# Minibinder variants against bacterial thiopurine S-methyltransferase

The target was a bacterial thiopurine S-methyltransferase. Its site combined a lysine-rich loop, strands bearing hydrophobic and basic side chains, a loop tyrosine and the C-terminal tail.

Target sequence: MPTPSQPEFWNKRYLSDDTPWDLGAIPTDLRAFLKKKGKGAKVLIPGCGTGYEIKAFAEAGYEVTAIDFAPFAVERARRLVGPALADRVILGDFFQHDLPGDSFDVIYERSFVCSLPPDRRPAYRDRMAQLLKYRGLLIGYYYYNKPSLLEGPPYGFAWGTADELFSRYFLLVKDEPVNDSLPLFAGRERWQHRRRTSFQD

The binder faced this site with two helices and their connecting loop.

Starting binder sequence: MTPEQRRELARLLRQLAIILGDLAFNEEVREEGERGEPPGLFEAGDPEFERESDSIARQLTAKAEATIAKIREVLS

Co-folded model of the target and the binder:
């Protein structure tokens, strides 16, 4: 049986159109963020899912790189974004792929860290810090504790534990409720921005 | 002072220096806007950037104060 750590698990869901994380459009908070033009800033989108965000960042002036290890997700995203952007979508493991360190201005994530088993969270934090420039922004939708977190995905953070995880390399600079959360997330998402620091706490 | 205490003091002093450098940089970008190639997302005077810069300054100041308290404890 494939696990959420394996591409086969996710690829089966895409092949069967079992994608409850797919909003079908740009989330409201991201749309507001993108009113500021990217001016060629580099953005990385791990777990690129459906590709709507890839297109939106590109149209806002960002140099986009997206990466997903599920082949069908990559194929689907490439079709959605079109031939001009298809080469920006990489088939690869976000954790292992040779991506340039200390190079991205922004990393945007939605439905990514919550798809990982919780024991992968330190690796996620470290990888984000490795890839972002000093003062680079980690932005995204973070899913928080539901009463029975005995199973996933999605795997939620207990309230307060995300800051404990991230404080080693990051400062939280925005934390807002999400009003257009999908039923899958039960209204427990937060829109959060974190700046990468120089220190290790 | 023991060798362990000296190592801890050195670690804390290095940590404080990094925090203070981050604080100084935060004030520079507040005055001049985000610099670099490409330029950052915020220009000087953006109200959202002012709020972010204030939040960063508060958090770094708190970390510096906590680090100083640990240094004083080692030296006591």
């Amino acid at each position: 049986m494939p696990t959420p750590s394996q591409p086969e698990f996710w690829n089966k869901r895409y092949l069967s159109d079992d994608t409850p994380w797919d909003l079908g459009a740009i989330p409201t908070d991201l749309r507001a963020f993108l009113k500021k033009k990217g001016k060629g800033a580099k953005v990385l989108i791990p777990g690129c899912g459906t590709g709507y965000e890839i297109k939106a960042f590109a149209e806002a002036g960002y140099e986009v790189t997206a990466i997903d290890f599920a082949p069908f997700a990559v194929e689907r995203a490439r079709r959605l974004v079109g031939p001009a952007l298809a080469d920006r979508v990489i088939l690869g493991d976000f954790f292992q792929h040779d991506l340039p360190g200390d190079s991205f201005d922004v990393i945007y994530e939605r439905s990514f860290v919550c798809s990982l088993p919780p024991d992968r969270r330190p690796a996620y934090r470290d990888r984000m810090a490795q890839l972002l420039k000093y003062r680079g922004l980690l932005i995204g939708y973070y899913y928080y504790n539901k009463p029975s977190l005995l199973e996933g995905p999605p795997y939620g953070f207990a309230w307060g534990t995300a800051d404990e995880l991230f404080s080693r390399y990051f400062l939280l600079v925005k934390d807002e409720p999400v009003n257009d959360s999908l039923p899958l997330f039960a209204g427990r998402e937060r829109w959060q921005h974190r700046r990468r620091t120089s220190f290790q706490d | 002072m023991t060798p362990e205490q000296r190592r801890e003091l050195a670690r804390l002093l290095r940590q404080l220096a990094i925090i203070l450098g981050d604080l100084a940089f935060n004030e520079e970008v507040r005055e001049e806007g985000e610099r670099g190639e490409p330029p950052g997302l915020f220009e000087a005077g953006d109200p959202e950037f002012e709020r972010e810069s204030d939040s960063i300054a508060r958090q770094l100041t708190a970390k510096a104060e906590a680090t100083i308290a640990k240094i004083r404890e080692v030296l006591s």

Nothing was tested at the bench; all structures and effects on binding were computed. Each variant was built on the running best, initially the starting design, and compared with it.

## Phe42Leu and Glu48Lys

As predicted here, changing phenylalanine 42 to leucine and glutamate 48 to lysine would make binding far weaker. In the binder's loop, Phe42 had rested against target Lys36, while Glu48 in the second helix had formed a salt bridge with target Lys174. The variant could not be placed reliably. Charge repulsion was a plausible cause, but the substitutions were not tested separately.

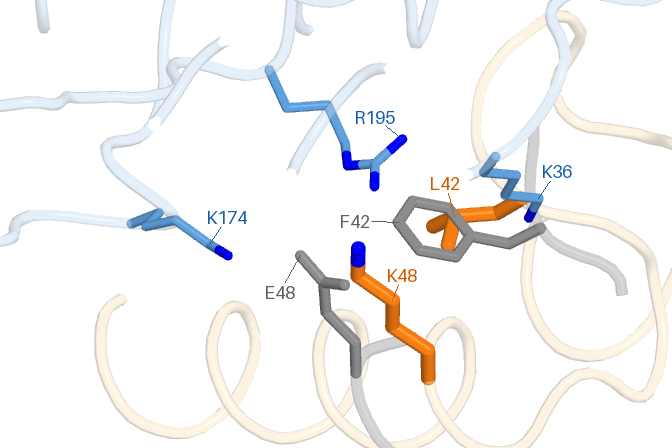
Phenylalanine 42 to leucine and glutamate 48 to lysine, with old side chains gray, new ones orange, and target Lys36, Lys174 and Arg195 blue. Only one of the repeated predictions is pictured each time, with dashes for its possible hydrogen bonds; a bond that most other predictions lack is treated as absent in the text.

## Glu48Trp and Phe49Tyr

Checked in silico, glutamate 48 to tryptophan with phenylalanine 49 to tyrosine looked like a severe downgrade. Tryptophan removed the charge that had paired with target Lys174, whereas binder Phe49 had only grazed target Arg135 and Arg195. No dependable pose emerged. Both variants lacking Glu48 had fared badly, suggesting that its acid mattered.

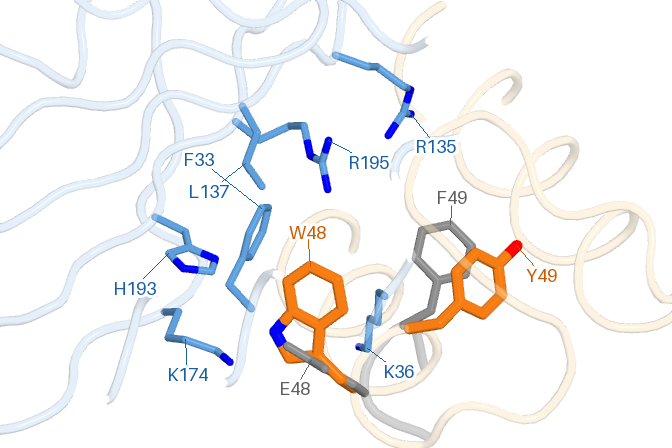
Glutamate 48 to tryptophan and phenylalanine 49 to tyrosine, with target residues including Lys36, Arg135, Lys174 and Arg195.

## Glu34Tyr and Asp46Phe

Computed scoring placed glutamate 34 to tyrosine with aspartate 46 to phenylalanine far below the running best. Glu34 in the binder's first helix had paired with target Arg195, and Asp46 in its loop with target Lys36. Neutral aromatic rings cannot form those salt bridges, though the pose was too uncertain to show what they did instead.

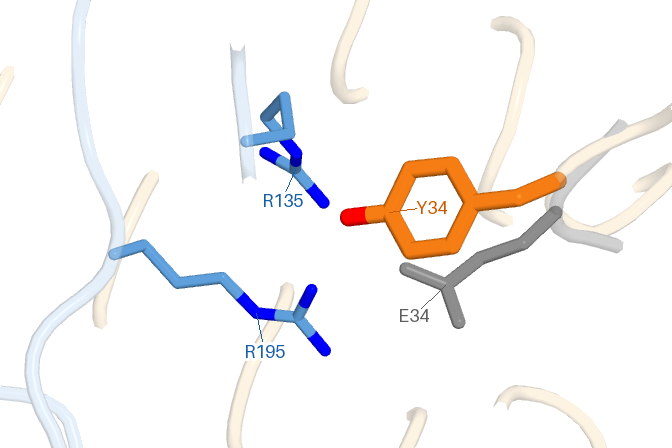
Glutamate 34 to tyrosine, with the variant laid onto the earlier pose beside target Arg135 and Arg195.

## Phe49Lys and Ile56Met

On this prediction, phenylalanine 49 to lysine with isoleucine 56 to methionine would weaken binding greatly. Along the second helix, Phe49 had brushed target Arg135 and Arg195, and Ile56 had nestled against target Leu171 and Val173. A positive charge near arginines, or a more flexible side chain on the hydrophobic patch, might have hurt, but there was no trustworthy pose to check.

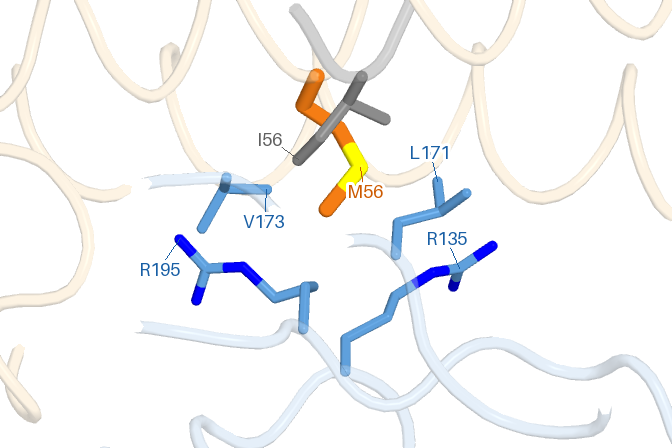
Isoleucine 56 to methionine, with target Arg135, Leu171, Val173 and Arg195.

## Glu37Leu and Asp46Gly

In silico, glutamate 37 to leucine with aspartate 46 to glycine looked like a major downgrade. Binder loop position 37 merely traded a faint contact with target Lys133 for one with Tyr134. Glycine lost the salt bridge to target Lys36, and binder Glu34, Pro38 and Phe42 also lost contacts, perhaps because the loop became looser.

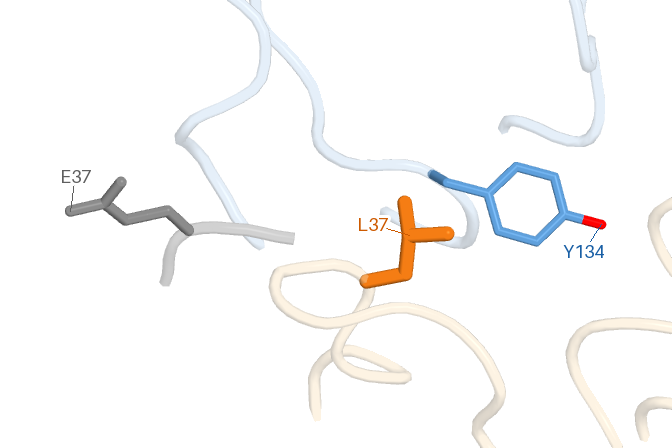
Glutamate 37 to leucine near target Tyr134, with the old binder laid onto the new pose.

## Ile56Phe and Lys63Arg

Modelled against the target, isoleucine 56 to phenylalanine with lysine 63 to arginine scored below the running best. The larger ring kept target Leu171 and Val173 and also reached Arg135, Arg195 and Thr197. Further along the second helix, Arg63 stayed against target Phe199 but lacked lysine's salt bridge to Asp201. Binder Glu34, Pro38 and Phe42 again lost contacts, so wider local packing did not mean a better interface.

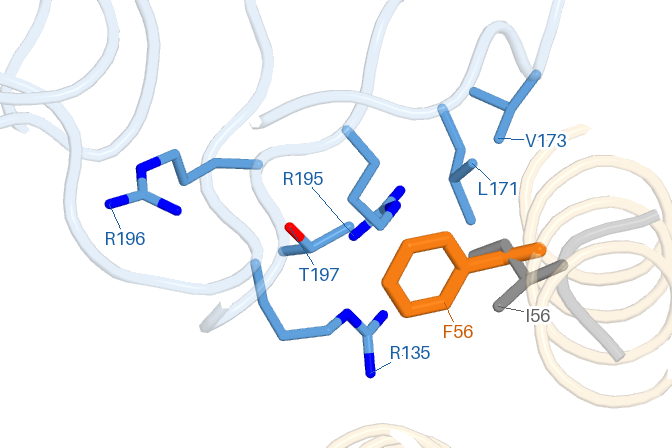
Isoleucine 56 to phenylalanine, with target residues including Arg135, Leu171, Val173, Arg195 and Thr197.

## Glu43Ala

The prediction for glutamate 43 to alanine was weaker binding. This loop residue had formed a salt bridge with target Lys39, and alanine made no lasting contact. Binder Glu34 and Pro38 lost contacts too. As a lone substitution, it gave more direct evidence that an acid suited the target's lysine-rich loop. The starting design remained the running best.

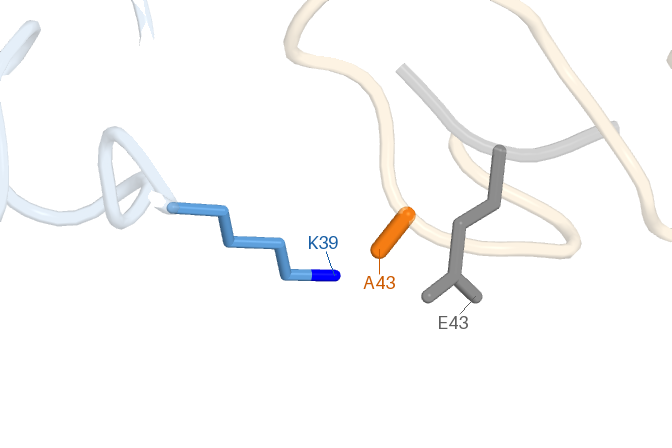
Glutamate 43 to alanine, with target Lys39.

## Phe25Asp and Val29Leu

Checked in silico, phenylalanine 25 to aspartate with valine 29 to leucine looked like an upgrade, and both first-helix substitutions were carried forward. Phe25 had lain against target Tyr134 and Arg135. Aspartate kept the tyrosine contact and added a hydrogen bond to it, plausibly a better match for this polar, basic surface. Leu29, like valine, only skimmed target Arg135, but neither substitution was isolated.

Binder Leu41 exchanged target Phe33 for Gly38, and binder Lys63 gained target Leu171. The salt bridge from binder Glu34 to target Arg195 disappeared, so it was apparently dispensable.

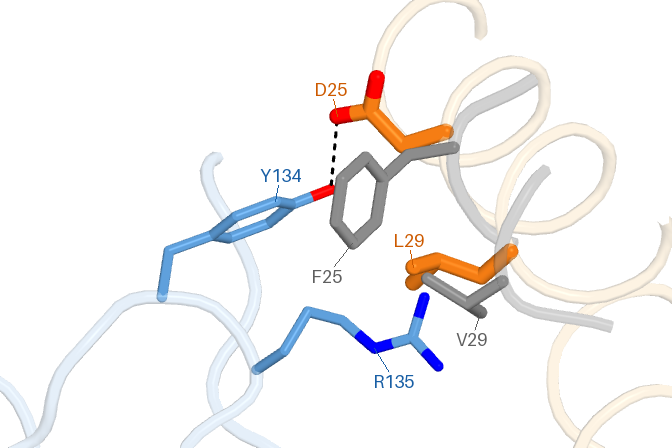
Phenylalanine 25 to aspartate and valine 29 to leucine, with target Tyr134 and Arg135.

## Gln15Leu

Computed scoring put glutamine 15 to leucine above the running best, and it was kept. This first-helix glutamine had made only glancing contact with target Asp201, and leucine found no steady partner, while binder Glu52 lost its packing against target Arg195. The contacts did not explain the gain.

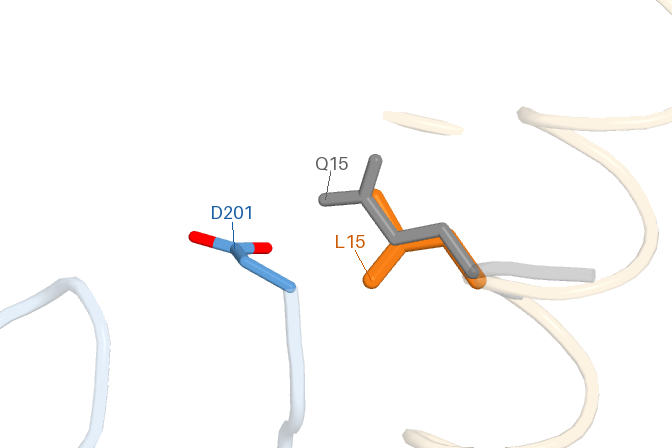
Glutamine 15 to leucine, with target Asp201.

## Ile18Ala and Glu50Phe

On this prediction, isoleucine 18 to alanine with glutamate 50 to phenylalanine would strengthen binding, and both were retained. Alanine in the first helix preserved isoleucine's contact with target Phe199, while position 50 in the second had no stable target contact before or after. Binder Leu15 and Asp22 now also met target Phe199, and Leu15 reached target Asp201. A smaller side chain may have let the tail settle closer, although Phe50 could have contributed indirectly.

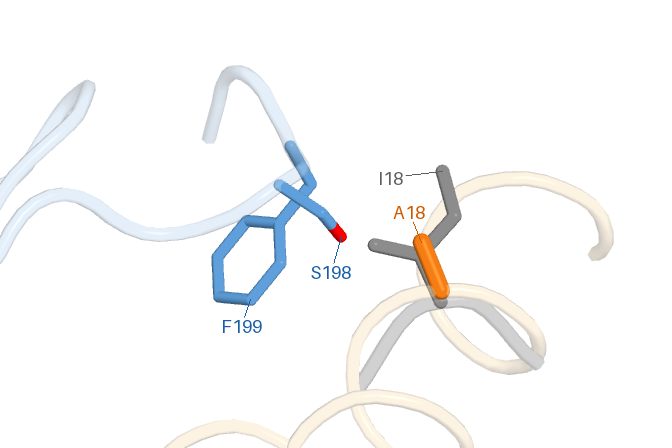
Isoleucine 18 to alanine, with target Ser198 and Phe199.

## Asp22Thr and Glu43Gly

An in silico check marked aspartate 22 to threonine with glutamate 43 to glycine as a downgrade. From the first helix, Asp22 had hydrogen-bonded to target Tyr134 and to both the side chain and backbone of Ser198. Threonine kept the serine side-chain bond and contact with target Phe199, but lost the rest. Glycine gave up the bridge to target Lys39, as alanine had, so either substitution could have been costly.

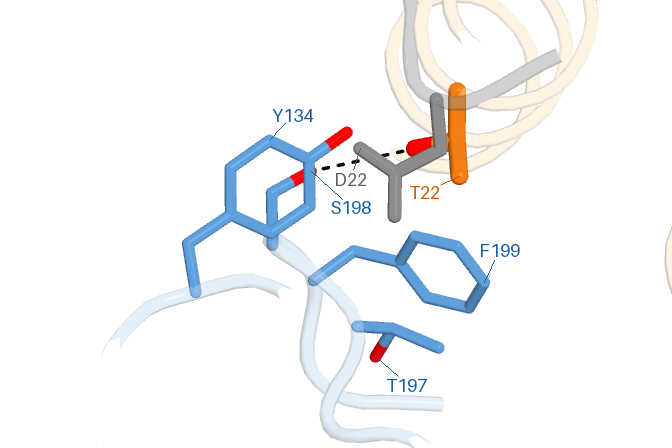
Aspartate 22 to threonine, with target Tyr134, Thr197, Ser198 and Phe199.

## Leu29Gln and Asp54Arg

Scoring of the modelled complex left leucine 29 to glutamine with aspartate 54 to arginine about level with the running best, and neither was adopted. Binder Leu29 had by then settled against target Arg135; glutamine kept that contact and added a hydrogen bond. Position 54 in the second helix engaged the target in neither form. The new bond may only have repaid the cost of displacing water.

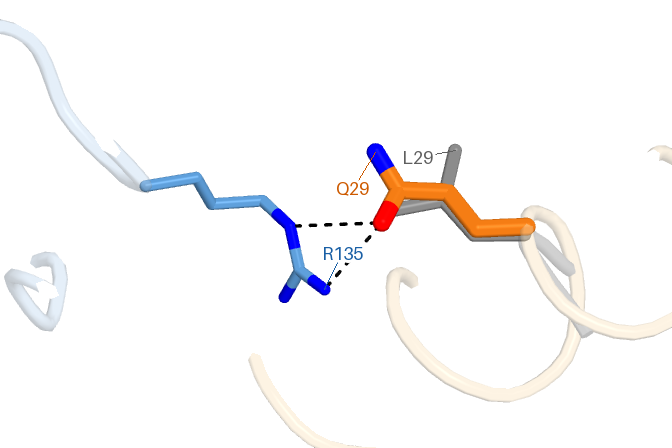
Leucine 29 to glutamine, with target Arg135.

## Asp22Ser and Asp46Tyr

Aspartate 22 to serine with aspartate 46 to tyrosine was predicted to make binding much weaker. Serine retained only a hydrogen bond to target Ser198, and tyrosine offered nothing in place of the bridge to target Lys36. The pose shifted, separating binder Leu41 from target Gly38 and breaking a bridge that binder Glu48 had acquired to target Lys36. Weakening two separate anchors together probably explained the size of the drop.

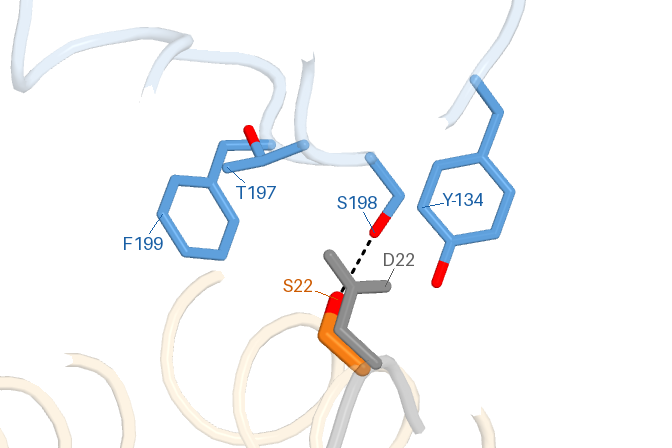
Aspartate 22 to serine, with target Tyr134, Thr197, Ser198 and Phe199.

## Leu41Ile and Phe42Lys

Checked computationally, leucine 41 to isoleucine with phenylalanine 42 to lysine looked like a downgrade. In the binder's loop, Leu41 had fitted against target Gly38 and Tyr62; isoleucine, which branches nearer the backbone, held neither. Binder Phe42 was by then only marginally engaged, and its replacement grazed target Lys36, which lost its bridge to binder Asp46. Both altered shape and added positive charge may have counted.

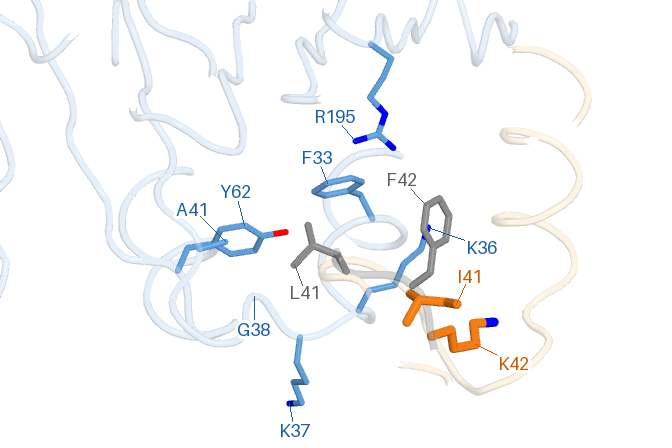
Leucine 41 to isoleucine and phenylalanine 42 to lysine, with target residues including Lys36, Gly38 and Tyr62.

## Ile19Trp and Ile56Phe

Computed scoring ranked isoleucine 19 to tryptophan with isoleucine 56 to phenylalanine below the running best. Tryptophan in the first helix added target Thr197 to the existing Phe199 contact, and phenylalanine again spread to target Arg135 and Arg195. However, binder Asp22 and Leu60 lost target Phe199, and binder Leu15 lost target Asp201. The bulky rings may have displaced their neighbours.

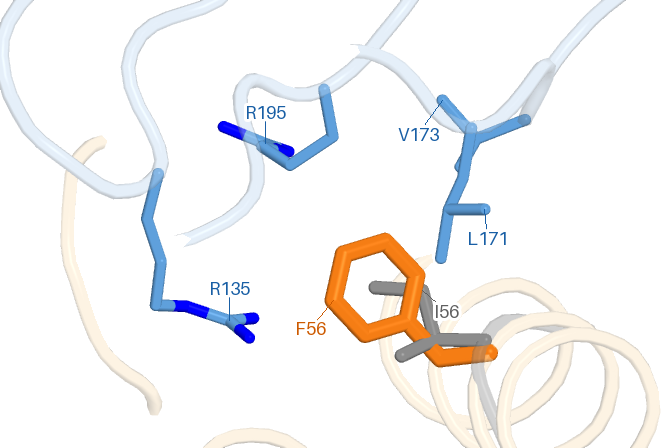
Isoleucine 56 to phenylalanine, with target Arg135, Leu171, Val173 and Arg195.

## The overall best and what the target favored

The best design carried glutamine 15 to leucine, isoleucine 18 to alanine, phenylalanine 25 to aspartate, valine 29 to leucine and glutamate 50 to phenylalanine. It ranked far above the start in the predictions, with a confidently modelled interface.

Final binder sequence: MTPEQRRELARLLRLLAAILGDLADNEELREEGERGEPPGLFEAGDPEFFRESDSIARQLTAKAEATIAKIREVLS

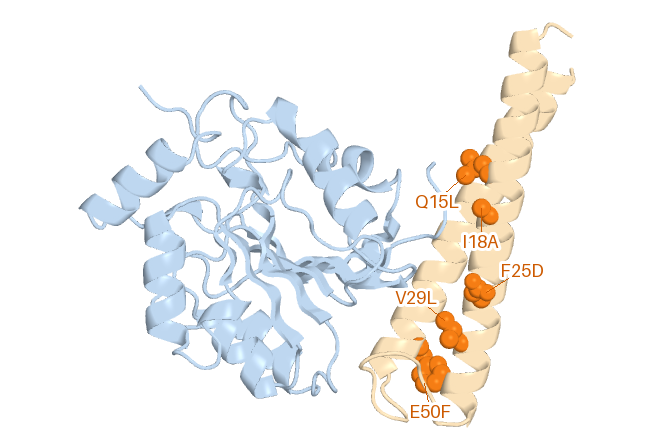
The whole final complex, with the target pale blue, the binder pale orange and side chains differing from the start as orange spheres.

The predictions favored acids facing the target's basic residues: binder Glu43, Asp46 and Glu48 against target Lys39, Lys36 and Lys174, with the unvaried binder Glu52 against target Arg195. They also favored designs with aspartates at binder positions 22 and 25, both hydrogen-bonding to target Tyr134 and the former also to Ser198. Binder position 29 appeared to accept leucine or glutamine.

For packing, the preferred designs used small or medium aliphatic side chains. Binder Leu15, Ala18, Ile19 and Leu60 gathered around target Phe199, binder Ile56 covered target Leu171 and Val173, and binder Leu41 met target Gly38 and Tyr62. Alongside them, binder Gln59 bonded to the backbone of target Leu172, and binder Lys63 paired with target Asp201.

Although most evidence came from paired substitutions, the predictions argued against removing the acids at binder positions 22, 43, 46 and 48, adding lysines opposite the basic patches, or placing large aromatics at positions 19 and 56.